Substitutions in an antibody Fv designed against TsaE

The binder covered a largely helical surface of TsaE, the tRNA threonylcarbamoyladenosine biosynthesis protein, here from Verrucomicrobiota. This surface combined a stretch rich in acidic side chains with a neighbouring patch of leucines, histidines and tryptophan that extended over a loop onto strands. All structures and binding outcomes described here were computed, and none was measured in an assay.

Target sequence: MPNAAATVALGREIGLVAKAGDVIALLGDLGAGKTTLTQGIVEGLGYEQEVTSPTFSLVQEYLGGRLEIFHFDFYRVEEEHELLDLGWDDYLDRQGVVIVEWPNLHSHLLPKHTWWLKLSHMEDGRLAEST

Starting design: VH: EVQLVQSGPELKKPGASVKVSCKASGYTFTSYSMNWVRQAPGQGLEWMGWIRISRSETTYADDFKGRFVFSLDTSVSTAYLQISSLKAEDTAVYYCERGIYSGNWGQGTLVTVSS VL: DIQVTQSPSSLSASVGDRVTITCITSTDVYGAVNWYQQKPGKVPKLLISGAKKLKPGVPSRFSGSGSGTDFTLTISSLQPEDVATYYCLQHFLQPSTFGQGTKVEIK

The two are predicted to dock like this:
Amino acid sequence: MPNAAATVALGREIGLVAKAGDVIALLGDLGAGKTTLTQGIVEGLGYEQEVTSPTFSLVQEYLGGRLEIFHFDFYRVEEEHELLDLGWDDYLDRQGVVIVEWPNLHSHLLPKHTWWLKLSHMEDGRLAEST
Amino acid sequence: EVQLVQSGPELKKPGASVKVSCKASGYTFTSYSMNWVRQAPGQGLEWMGWIRISRSETTYADDFKGRFVFSLDTSVSTAYLQISSLKAEDTAVYYCERGIYSGNWGQGTLVTVSS
Amino acid sequence: DIQVTQSPSSLSASVGDRVTITCITSTDVYGAVNWYQQKPGKVPKLLISGAKKLKPGVPSRFSGSGSGTDFTLTISSLQPEDVATYYCLQHFLQPSTFGQGTKVEIK
């Protein structure tokens, strides 16, 4: 799968340059490569664990690498209190790297410095960034 | 159970100030953002901005930057909208709304600005 | 800012008719669209969140659809109590943006 390998490679480059407090929001349809990109980012930060989306647990932590990583999946989140009661603001303050899949319905909770990446499964594999 | 109770109607002259309150009950005040929405007489809804209560972070729509200020008193679970240098075109009903998905609105506060 | 154009601005229909209201955004909003109903003299009521999710207590004749920049509110069988003005709201990017509203009346 050449697109999967390229997606992981891009993620590694992102992980290599990630800084404390970075928030990365991944936009794209199911199968667009969000979790694959997350795998790359996690590897680029020095972790070896396989990444799966925390769709039901809402958050997965990776500790002990260059920066702590807090991987969120908002797909099943219905109301903002579910995230705030989970400690969303505390995660933002821990100065790790926050990675969010499916951020689009709760974009108001993301800080202004959030790095927005759009993933396309089609020929346009292009990434978009906004603040 | 969830309630947003706003302060009563205001009649003001141009140049005055007004402070609208929105008192929340029935939930954890800091677990939601608060939106402010304006509706001029006979007109549609306008999103004015919001405040992330847990962080006291505000965002204002462009038309509401300057004279419109959102604030909080978390000790009494109350959000405030203050409008300074009132103009006749500020005449409207002002609503508070909890979050984006909860569907909880205050009853609205009519602010009338006339000479 | 994301512009939201709602159409039609008003409509008249008979009880039992299928009614559709559309909401066009100037850019992709990734399904971050809410639909509201406001009856005369009343506060707005949230009907649909996330373009498609019907809120508890809202009659099943209401439905939402669409993606990208094109969103639709459908009333499958218009009832007398559905006389209201309907608004869409995009909330993907701040400032959030309401459509102009659609006034629905019974013939």
């Amino acid at each position: 799968m050449p697109n999967a390998a390229a997606t992981v490679a891009l993620g590694r480059e992102i992980g290599l340059v990630a800084k404390a407090g970075d928030v990365i929001a991944l936009l794209g349809d199911l199968g667009a490569g969000k979790t694959t990109l997350t795998q790359g980012i996690v590897e680029g930060l020095g972790y070896e664990q396989e990444v799966t989306s925390p769709t039901f647990s809402l958050v997965q932590e990776y500790l002990g690498g260059r920066l702590e990583i807090f991987h969120f999946d908002f797909y099943r989140v219905e109301e903002e209190h579910e995230l705030l009661d989970l400690g969303w603001d505390d995660y933002l303050d821990r100065q790790g790297v926050v990675i969010v899949e499916w951020p689009n319905l709760h974009s108001h909770l993301l800080p202004k410095h959030t790095w927005w990446l759009k993933l396309s499964h089609m020929e346009d594999g292009r990434l978009a960034e906004s603040t | 159970e969830v309630q947003l109770v706003q302060s009563g109607p205001e009649l003001k002259k141009p140049g005055a100030s007004v402070k609208v309150s929105c008192k929340a009950s029935g939930y954890t005040f800091t677990s939601y953002s608060m939106n402010w929405v304006r509706q001029a007489p006979g007109q549609g809804l306008e999103w004015m901005g919001w405040i992330r209560i847990s962080r006291s972070e505000t965002t204002y729509a462009d038309d509401f930057k300057g004279r419109f200020v959102f604030s909080l008193d978390t000790s009494v679970s109350t959000a405030y909208l203050q409008i300074s240098s009132l103009k006749a075109e500020d005449t409207a009903v002002y609503y508070c709304e909890r979050g984006i998905y909860s569907g909880n609105w205050g009853q609205g506060t009519l602010v009338t600005v006339s000479s | 800012d994301i512009q939201v154009t709602q159409s039609p601005s008003s409509l008249s229909a008979s009880v039992g008719d299928r009614v559709t209201i559309t909401c066009i955004t100037s850019t992709d909003v990734y399904g971050a669209v809410n639909w509201y109903q406001q009856k005369p003299g009343k506060v707005p009521k949230l009907l649909i969140s996330g373009a498609k999710k019907l809120k508890p207590g809202v009659p099943s004749r209401f439905s939402g659809s669409g993606s990208g920049t094109d969103f639709t509110l459908t009333i499958s069988s218009l009832q007398p109590e559905d006389v209201a003005t309907y608004y869409c709201l995009q909330h993907f990017l701040q400032p959030s943006t309401f459509g102009q509203g659609t006034k629905v009346e019974i013939k």

Binder residues are marked HC (heavy chain) or LC (light chain) and numbered sequentially along each chain, not by an antibody scheme; unmarked residues belong to the target. Initially, HC CDR-H1 lay against Glu79, Glu80, His81 and Asp85, CDR-H2 reached Asp89 and Asp93, and CDR-H3 met Leu105, His106 and His108. The LC covered Leu27, Asn104, Ser107, Trp116 and Lys118. Each round was compared with the reference, the best design up to that point.

(1) Changing LC alanine 32 to leucine, in CDR-L1, had a strongly negative predicted effect. The alanine had only grazed Asn104 and Leu105, and the variant could not be placed on the target with confidence. There was probably too little room beside this loop for a larger, branched side chain. The starting design remained the reference.

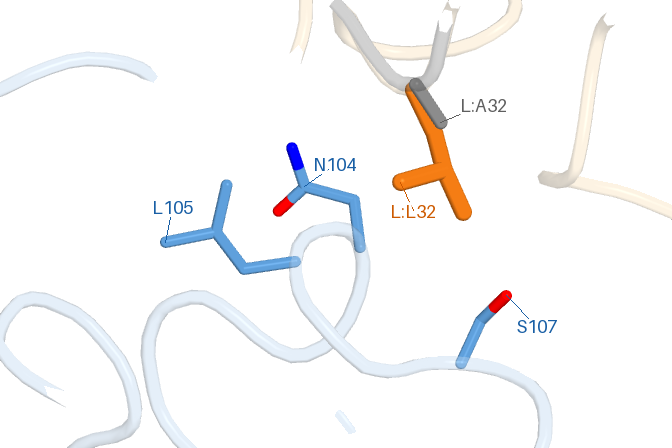
LC alanine 32 to leucine near Asn104, Leu105 and Ser107, with the old side chain in gray, the new one in orange and target residues in blue. These views use one predicted model apiece and draw its polar contacts as dashes; the text goes by what most predictions agree on, which may be fewer bonds.

(2) HC serine 33 to asparagine, in CDR-H1, left predicted binding essentially unchanged. Both residues hydrogen-bonded to Glu80 through backbone and side chain, so one compact polar group apparently served as well as another. HC Arg52 gained a hydrogen bond to the Leu109 backbone without evident benefit, and the substitution was not kept.

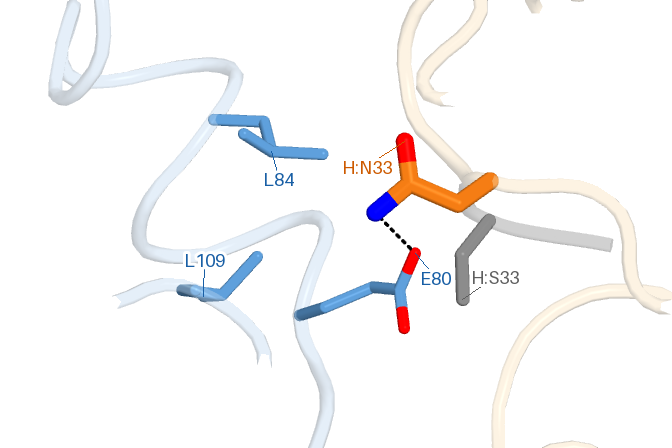
HC serine 33 to asparagine, shown with Glu80, Leu84 and Leu109.

(3) With HC tyrosine 101 changed to arginine, in CDR-H3, the design was predicted to bind more tightly. The tyrosine had rested against Leu105 and His106 and hydrogen-bonded to the Leu105 backbone. Arginine still lay against Leu105, but also contacted Glu78 and formed hydrogen bonds to His106 and the backbone of Val77 and Glu78. A long, positively charged donor plausibly suited the carbonyls of this acidic loop. This design became the reference.

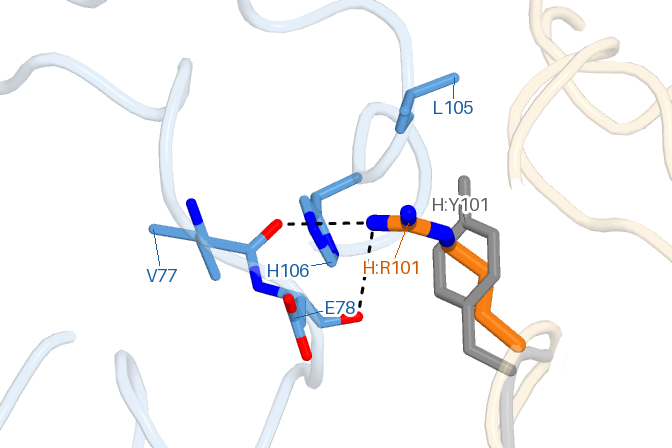
HC tyrosine 101 to arginine, shown with Val77, Glu78, Leu105 and His106.

(4) The predicted effect of HC arginine 55 to histidine, in CDR-H2, was negative. Arginine had formed salt bridges with Asp89 and Asp93, whereas histidine merely rested against Asp89. Shorter and mostly uncharged, it was probably a poor partner for these helical aspartates, and the arginine was retained.

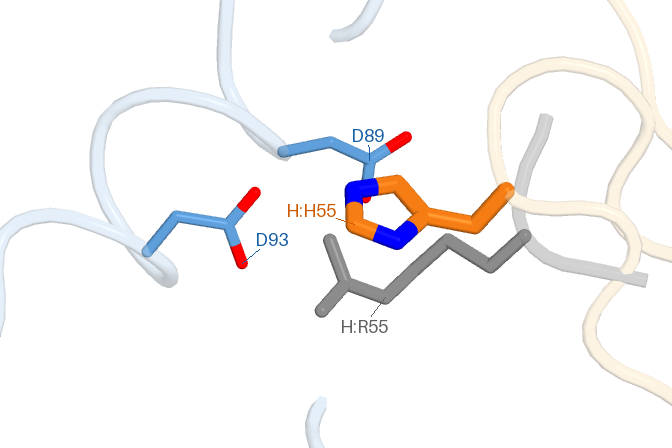
HC arginine 55 to histidine, shown with Asp89 and Asp93.

(5) HC serine 33 to tyrosine gave a design predicted to bind more weakly, and it was set aside. The backbone hydrogen bond to Glu80 survived, but the side-chain bond was lost. Instead, the ring lay against Glu80, His108 and Leu109, and the residue bonded to the His108 backbone. Since asparagine had kept the side-chain bond and been tolerated, a compact partner for Glu80 seemed worth more than added contact area.

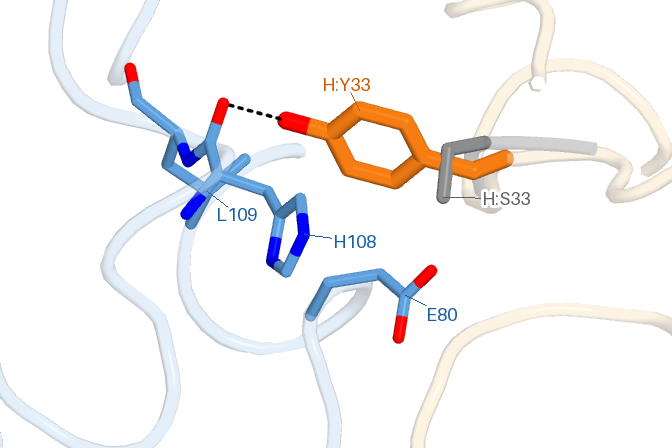
HC serine 33 to tyrosine, shown with Glu80, His108 and Leu109.

(6) Replacing HC glycine 99 with arginine, in CDR-H3, had a large negative predicted effect. Glycine had made only marginal contact with Glu80, and no reliable binding arrangement emerged for the variant. Despite the nearby negative charge, the position may have lacked space for a side chain or required the backbone freedom of glycine. The reference stood.

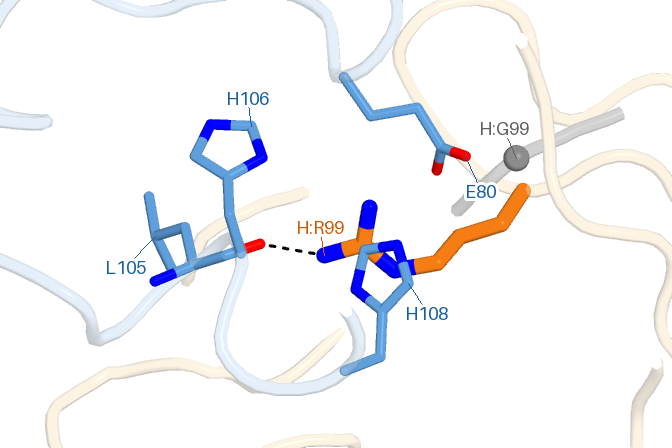
HC glycine 99 to arginine, shown with Glu80, Leu105, His106 and His108.

(7) After LC tyrosine 30 was changed to leucine, in CDR-L1, the design was predicted to bind much more weakly. Leucine preserved the contacts with Leu27 and Asn104, including the backbone hydrogen bond to the latter, but no longer reached Lys118. LC Phe92 also lost touch with Leu27. A broad aromatic ring appeared necessary to span this patch, and tyrosine stayed.

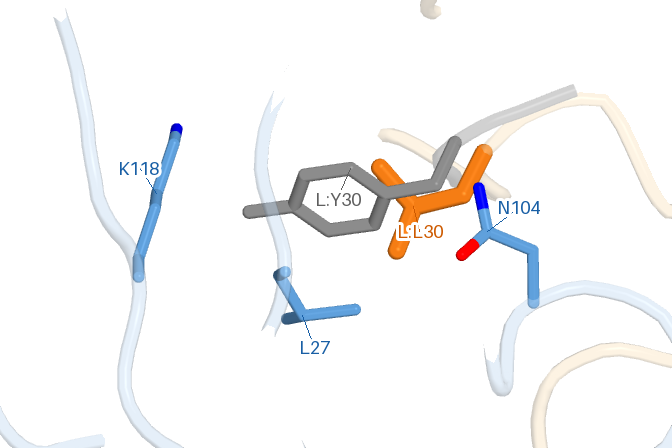
LC tyrosine 30 to leucine, shown with Leu27, Asn104 and Lys118.

(8) For HC serine 102 to arginine, in CDR-H3, the predicted effect was strongly negative. Serine had hardly met Glu79, while arginine pressed against it and formed a salt bridge. However, HC Tyr32 lost its packing against Glu79, and HC Arg101 lost its bond to the Glu78 backbone. The new ion pair seemed to come at the expense of better-placed neighbours, and it was not carried forward.

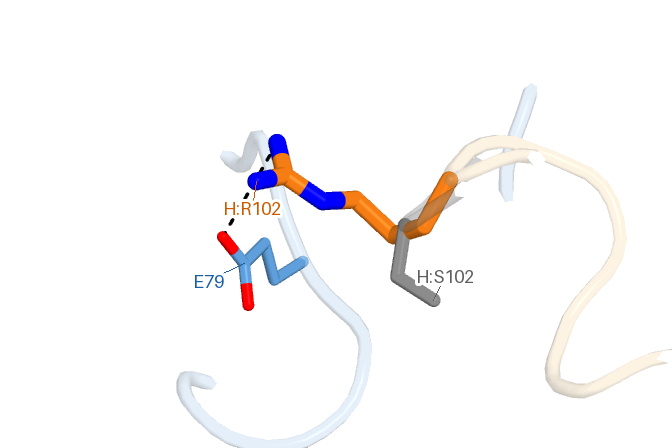
HC serine 102 to arginine, shown with Glu79.

(9) HC tyrosine 32 to arginine, in CDR-H1, was predicted to bind far more weakly than the reference, which was retained. Tyrosine had hydrogen-bonded to Glu79 and lain along Glu79, Glu80 and His81. Arginine made a salt bridge with Glu79 and a hydrogen bond to His81, but no longer packed against Glu79, and HC Ser31 lost both its His81 contact and its bond to Asp85. The rigid ring may have seated the whole loop in a way that a flexible chain could not.

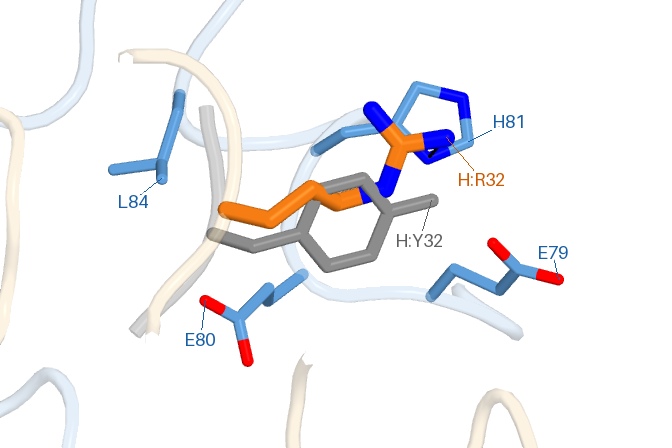
HC tyrosine 32 to arginine, shown with Glu79, Glu80, His81 and Leu84.

(10) Predicted binding was about the same after HC serine 54 to alanine, in CDR-H2. Removing the hydroxyl abolished a hydrogen bond to Asp89, while elsewhere LC Lys53 settled against Glu78. The lost bond was perhaps dispensable because HC Arg52 and HC Arg55 also engaged Asp89. The reference did not change.

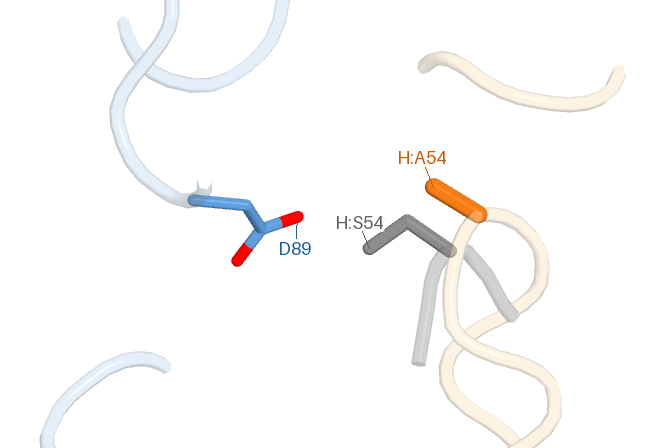
HC serine 54 to alanine, shown with Asp89.

(11) LC tyrosine 30 to tryptophan had a neutral predicted effect and was not adopted. Tryptophan reproduced the contacts with Leu27, Asn104 and Lys118, kept the backbone hydrogen bond, and additionally touched Gly28. Set beside the leucine result, this suggested that aromatic reach mattered here, whereas the tyrosine hydroxyl and further ring area counted for little.

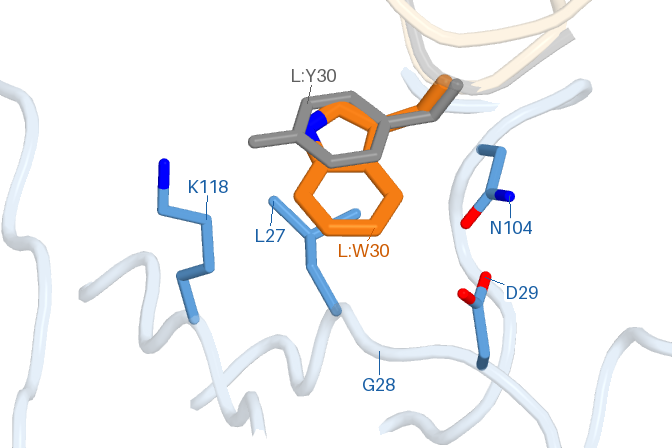
LC tyrosine 30 to tryptophan, shown with Leu27, Gly28, Asp29, Asn104 and Lys118.

(12) Changing LC glycine 50 to arginine, in CDR-L2, produced a negative predicted effect. Arginine turned a glancing contact with Leu105 into a close one, and HC Arg101 gained a bond to the Leu105 backbone. Yet the new charge found no acidic partner, and HC Tyr32 lost its hydrogen bond and packing with Glu79. These losses probably outweighed the gains, and glycine was kept.

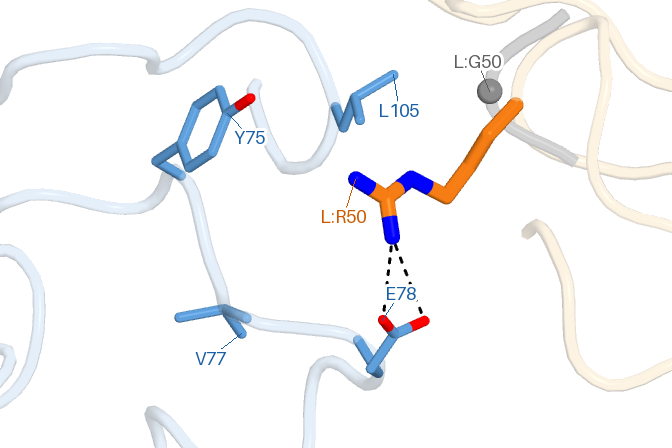
LC glycine 50 to arginine, shown with Tyr75, Val77, Glu78 and Leu105.

(13) The design carrying HC arginine 52 to tyrosine, in CDR-H2, was predicted to bind more tightly. Arginine had formed a salt bridge with Asp89 and touched Leu109. Tyrosine gave up the ion pair but nestled against Leu84, Asp89 and Leu109 and hydrogen-bonded to Trp88 and Asp89. The HC Ile100 backbone also gained a bond to Glu80. A ring with a polar tip evidently matched this partly hydrophobic site, and the design became the reference.

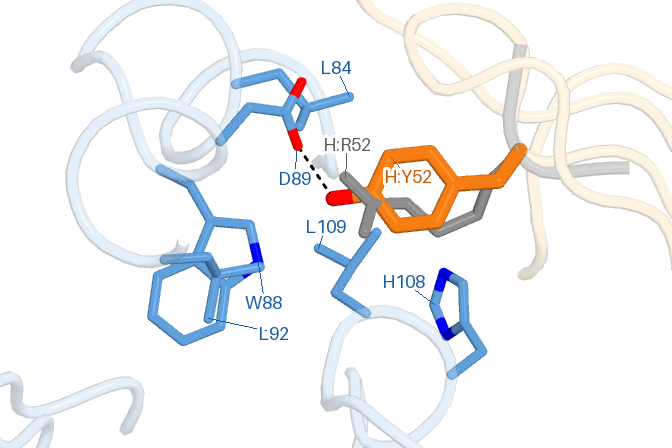
HC arginine 52 to tyrosine, shown with Leu84, Trp88, Asp89, Leu92, His108 and Leu109.

(14) HC glycine 99 to threonine had a strongly negative predicted effect and was discarded. Threonine formed a hydrogen bond to Glu80, which glycine had scarcely contacted, but the bond from the HC Ile100 backbone to Glu80 disappeared. Together with the arginine result, this suggested that even a modest side chain disturbed the fit of CDR-H3.

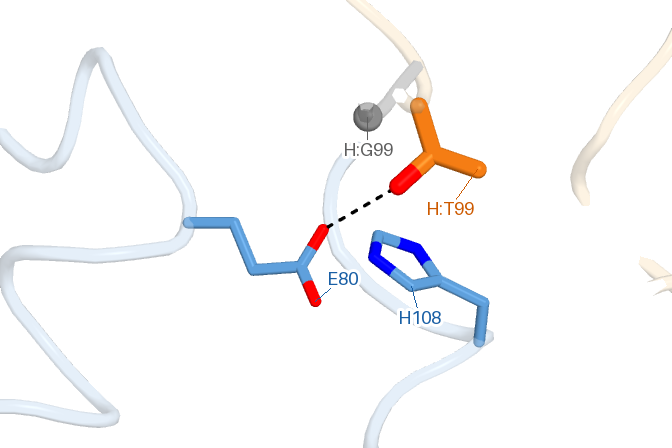
HC glycine 99 to threonine, shown with Glu80 and His108.

(15) HC arginine 98 to threonine, at the base of CDR-H3, made no appreciable difference to predicted binding. Arginine had only brushed Glu79, and threonine made no persistent target contact. A charge that formed no salt bridge apparently contributed little, and the reference was unchanged.

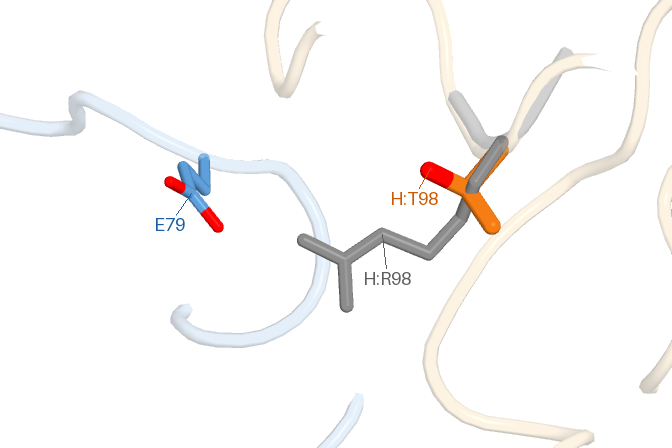
HC arginine 98 to threonine, shown with Glu79.

The best design overall was that of round 13, which combined HC tyrosine 101 to arginine with HC arginine 52 to tyrosine. It was predicted to bind much more tightly than the starting design, and its interface was modelled with confidence.

Final design: VH: EVQLVQSGPELKKPGASVKVSCKASGYTFTSYSMNWVRQAPGQGLEWMGWIYISRSETTYADDFKGRFVFSLDTSVSTAYLQISSLKAEDTAVYYCERGIRSGNWGQGTLVTVSS VL: DIQVTQSPSSLSASVGDRVTITCITSTDVYGAVNWYQQKPGKVPKLLISGAKKLKPGVPSRFSGSGSGTDFTLTISSLQPEDVATYYCLQHFLQPSTFGQGTKVEIK

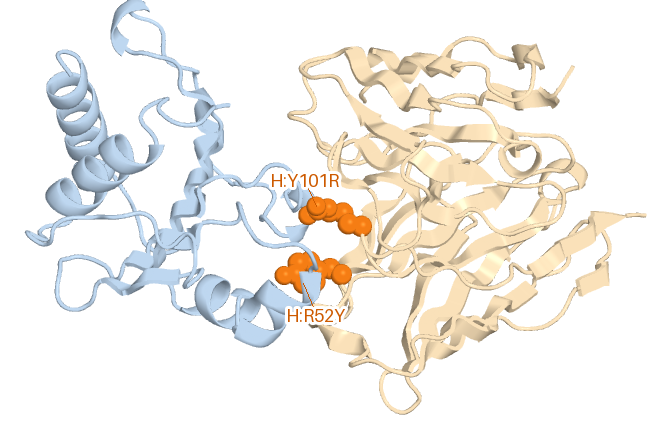
The whole final complex, with the target in pale blue, the binder in pale orange and side chains differing from the start as orange spheres.

Overall, the predictions favored positive charge at specific sites: HC Arg55 against Asp89 and Asp93, and HC Arg101 reaching the backbone of Val77 and Glu78. They favored aromatic side chains at HC 52, between Leu84 and Leu109, at HC 32, along Glu79 to His81, and at LC 30, across Leu27, Asn104 and Lys118. HC 33 suited a compact polar partner for Glu80, whereas HC 54 and HC 98 tolerated the changes tried. HC Trp50 and HC Ile100 against His108, and LC Phe92 against Trp116, also formed part of the modelled interface but were never varied. The changes to avoid were enlarging HC Gly99, HC Ser102, LC Ala32 or LC Gly50, and adding arginine merely because the surface was acidic, since new salt bridges that displaced existing contacts were predicted to weaken binding.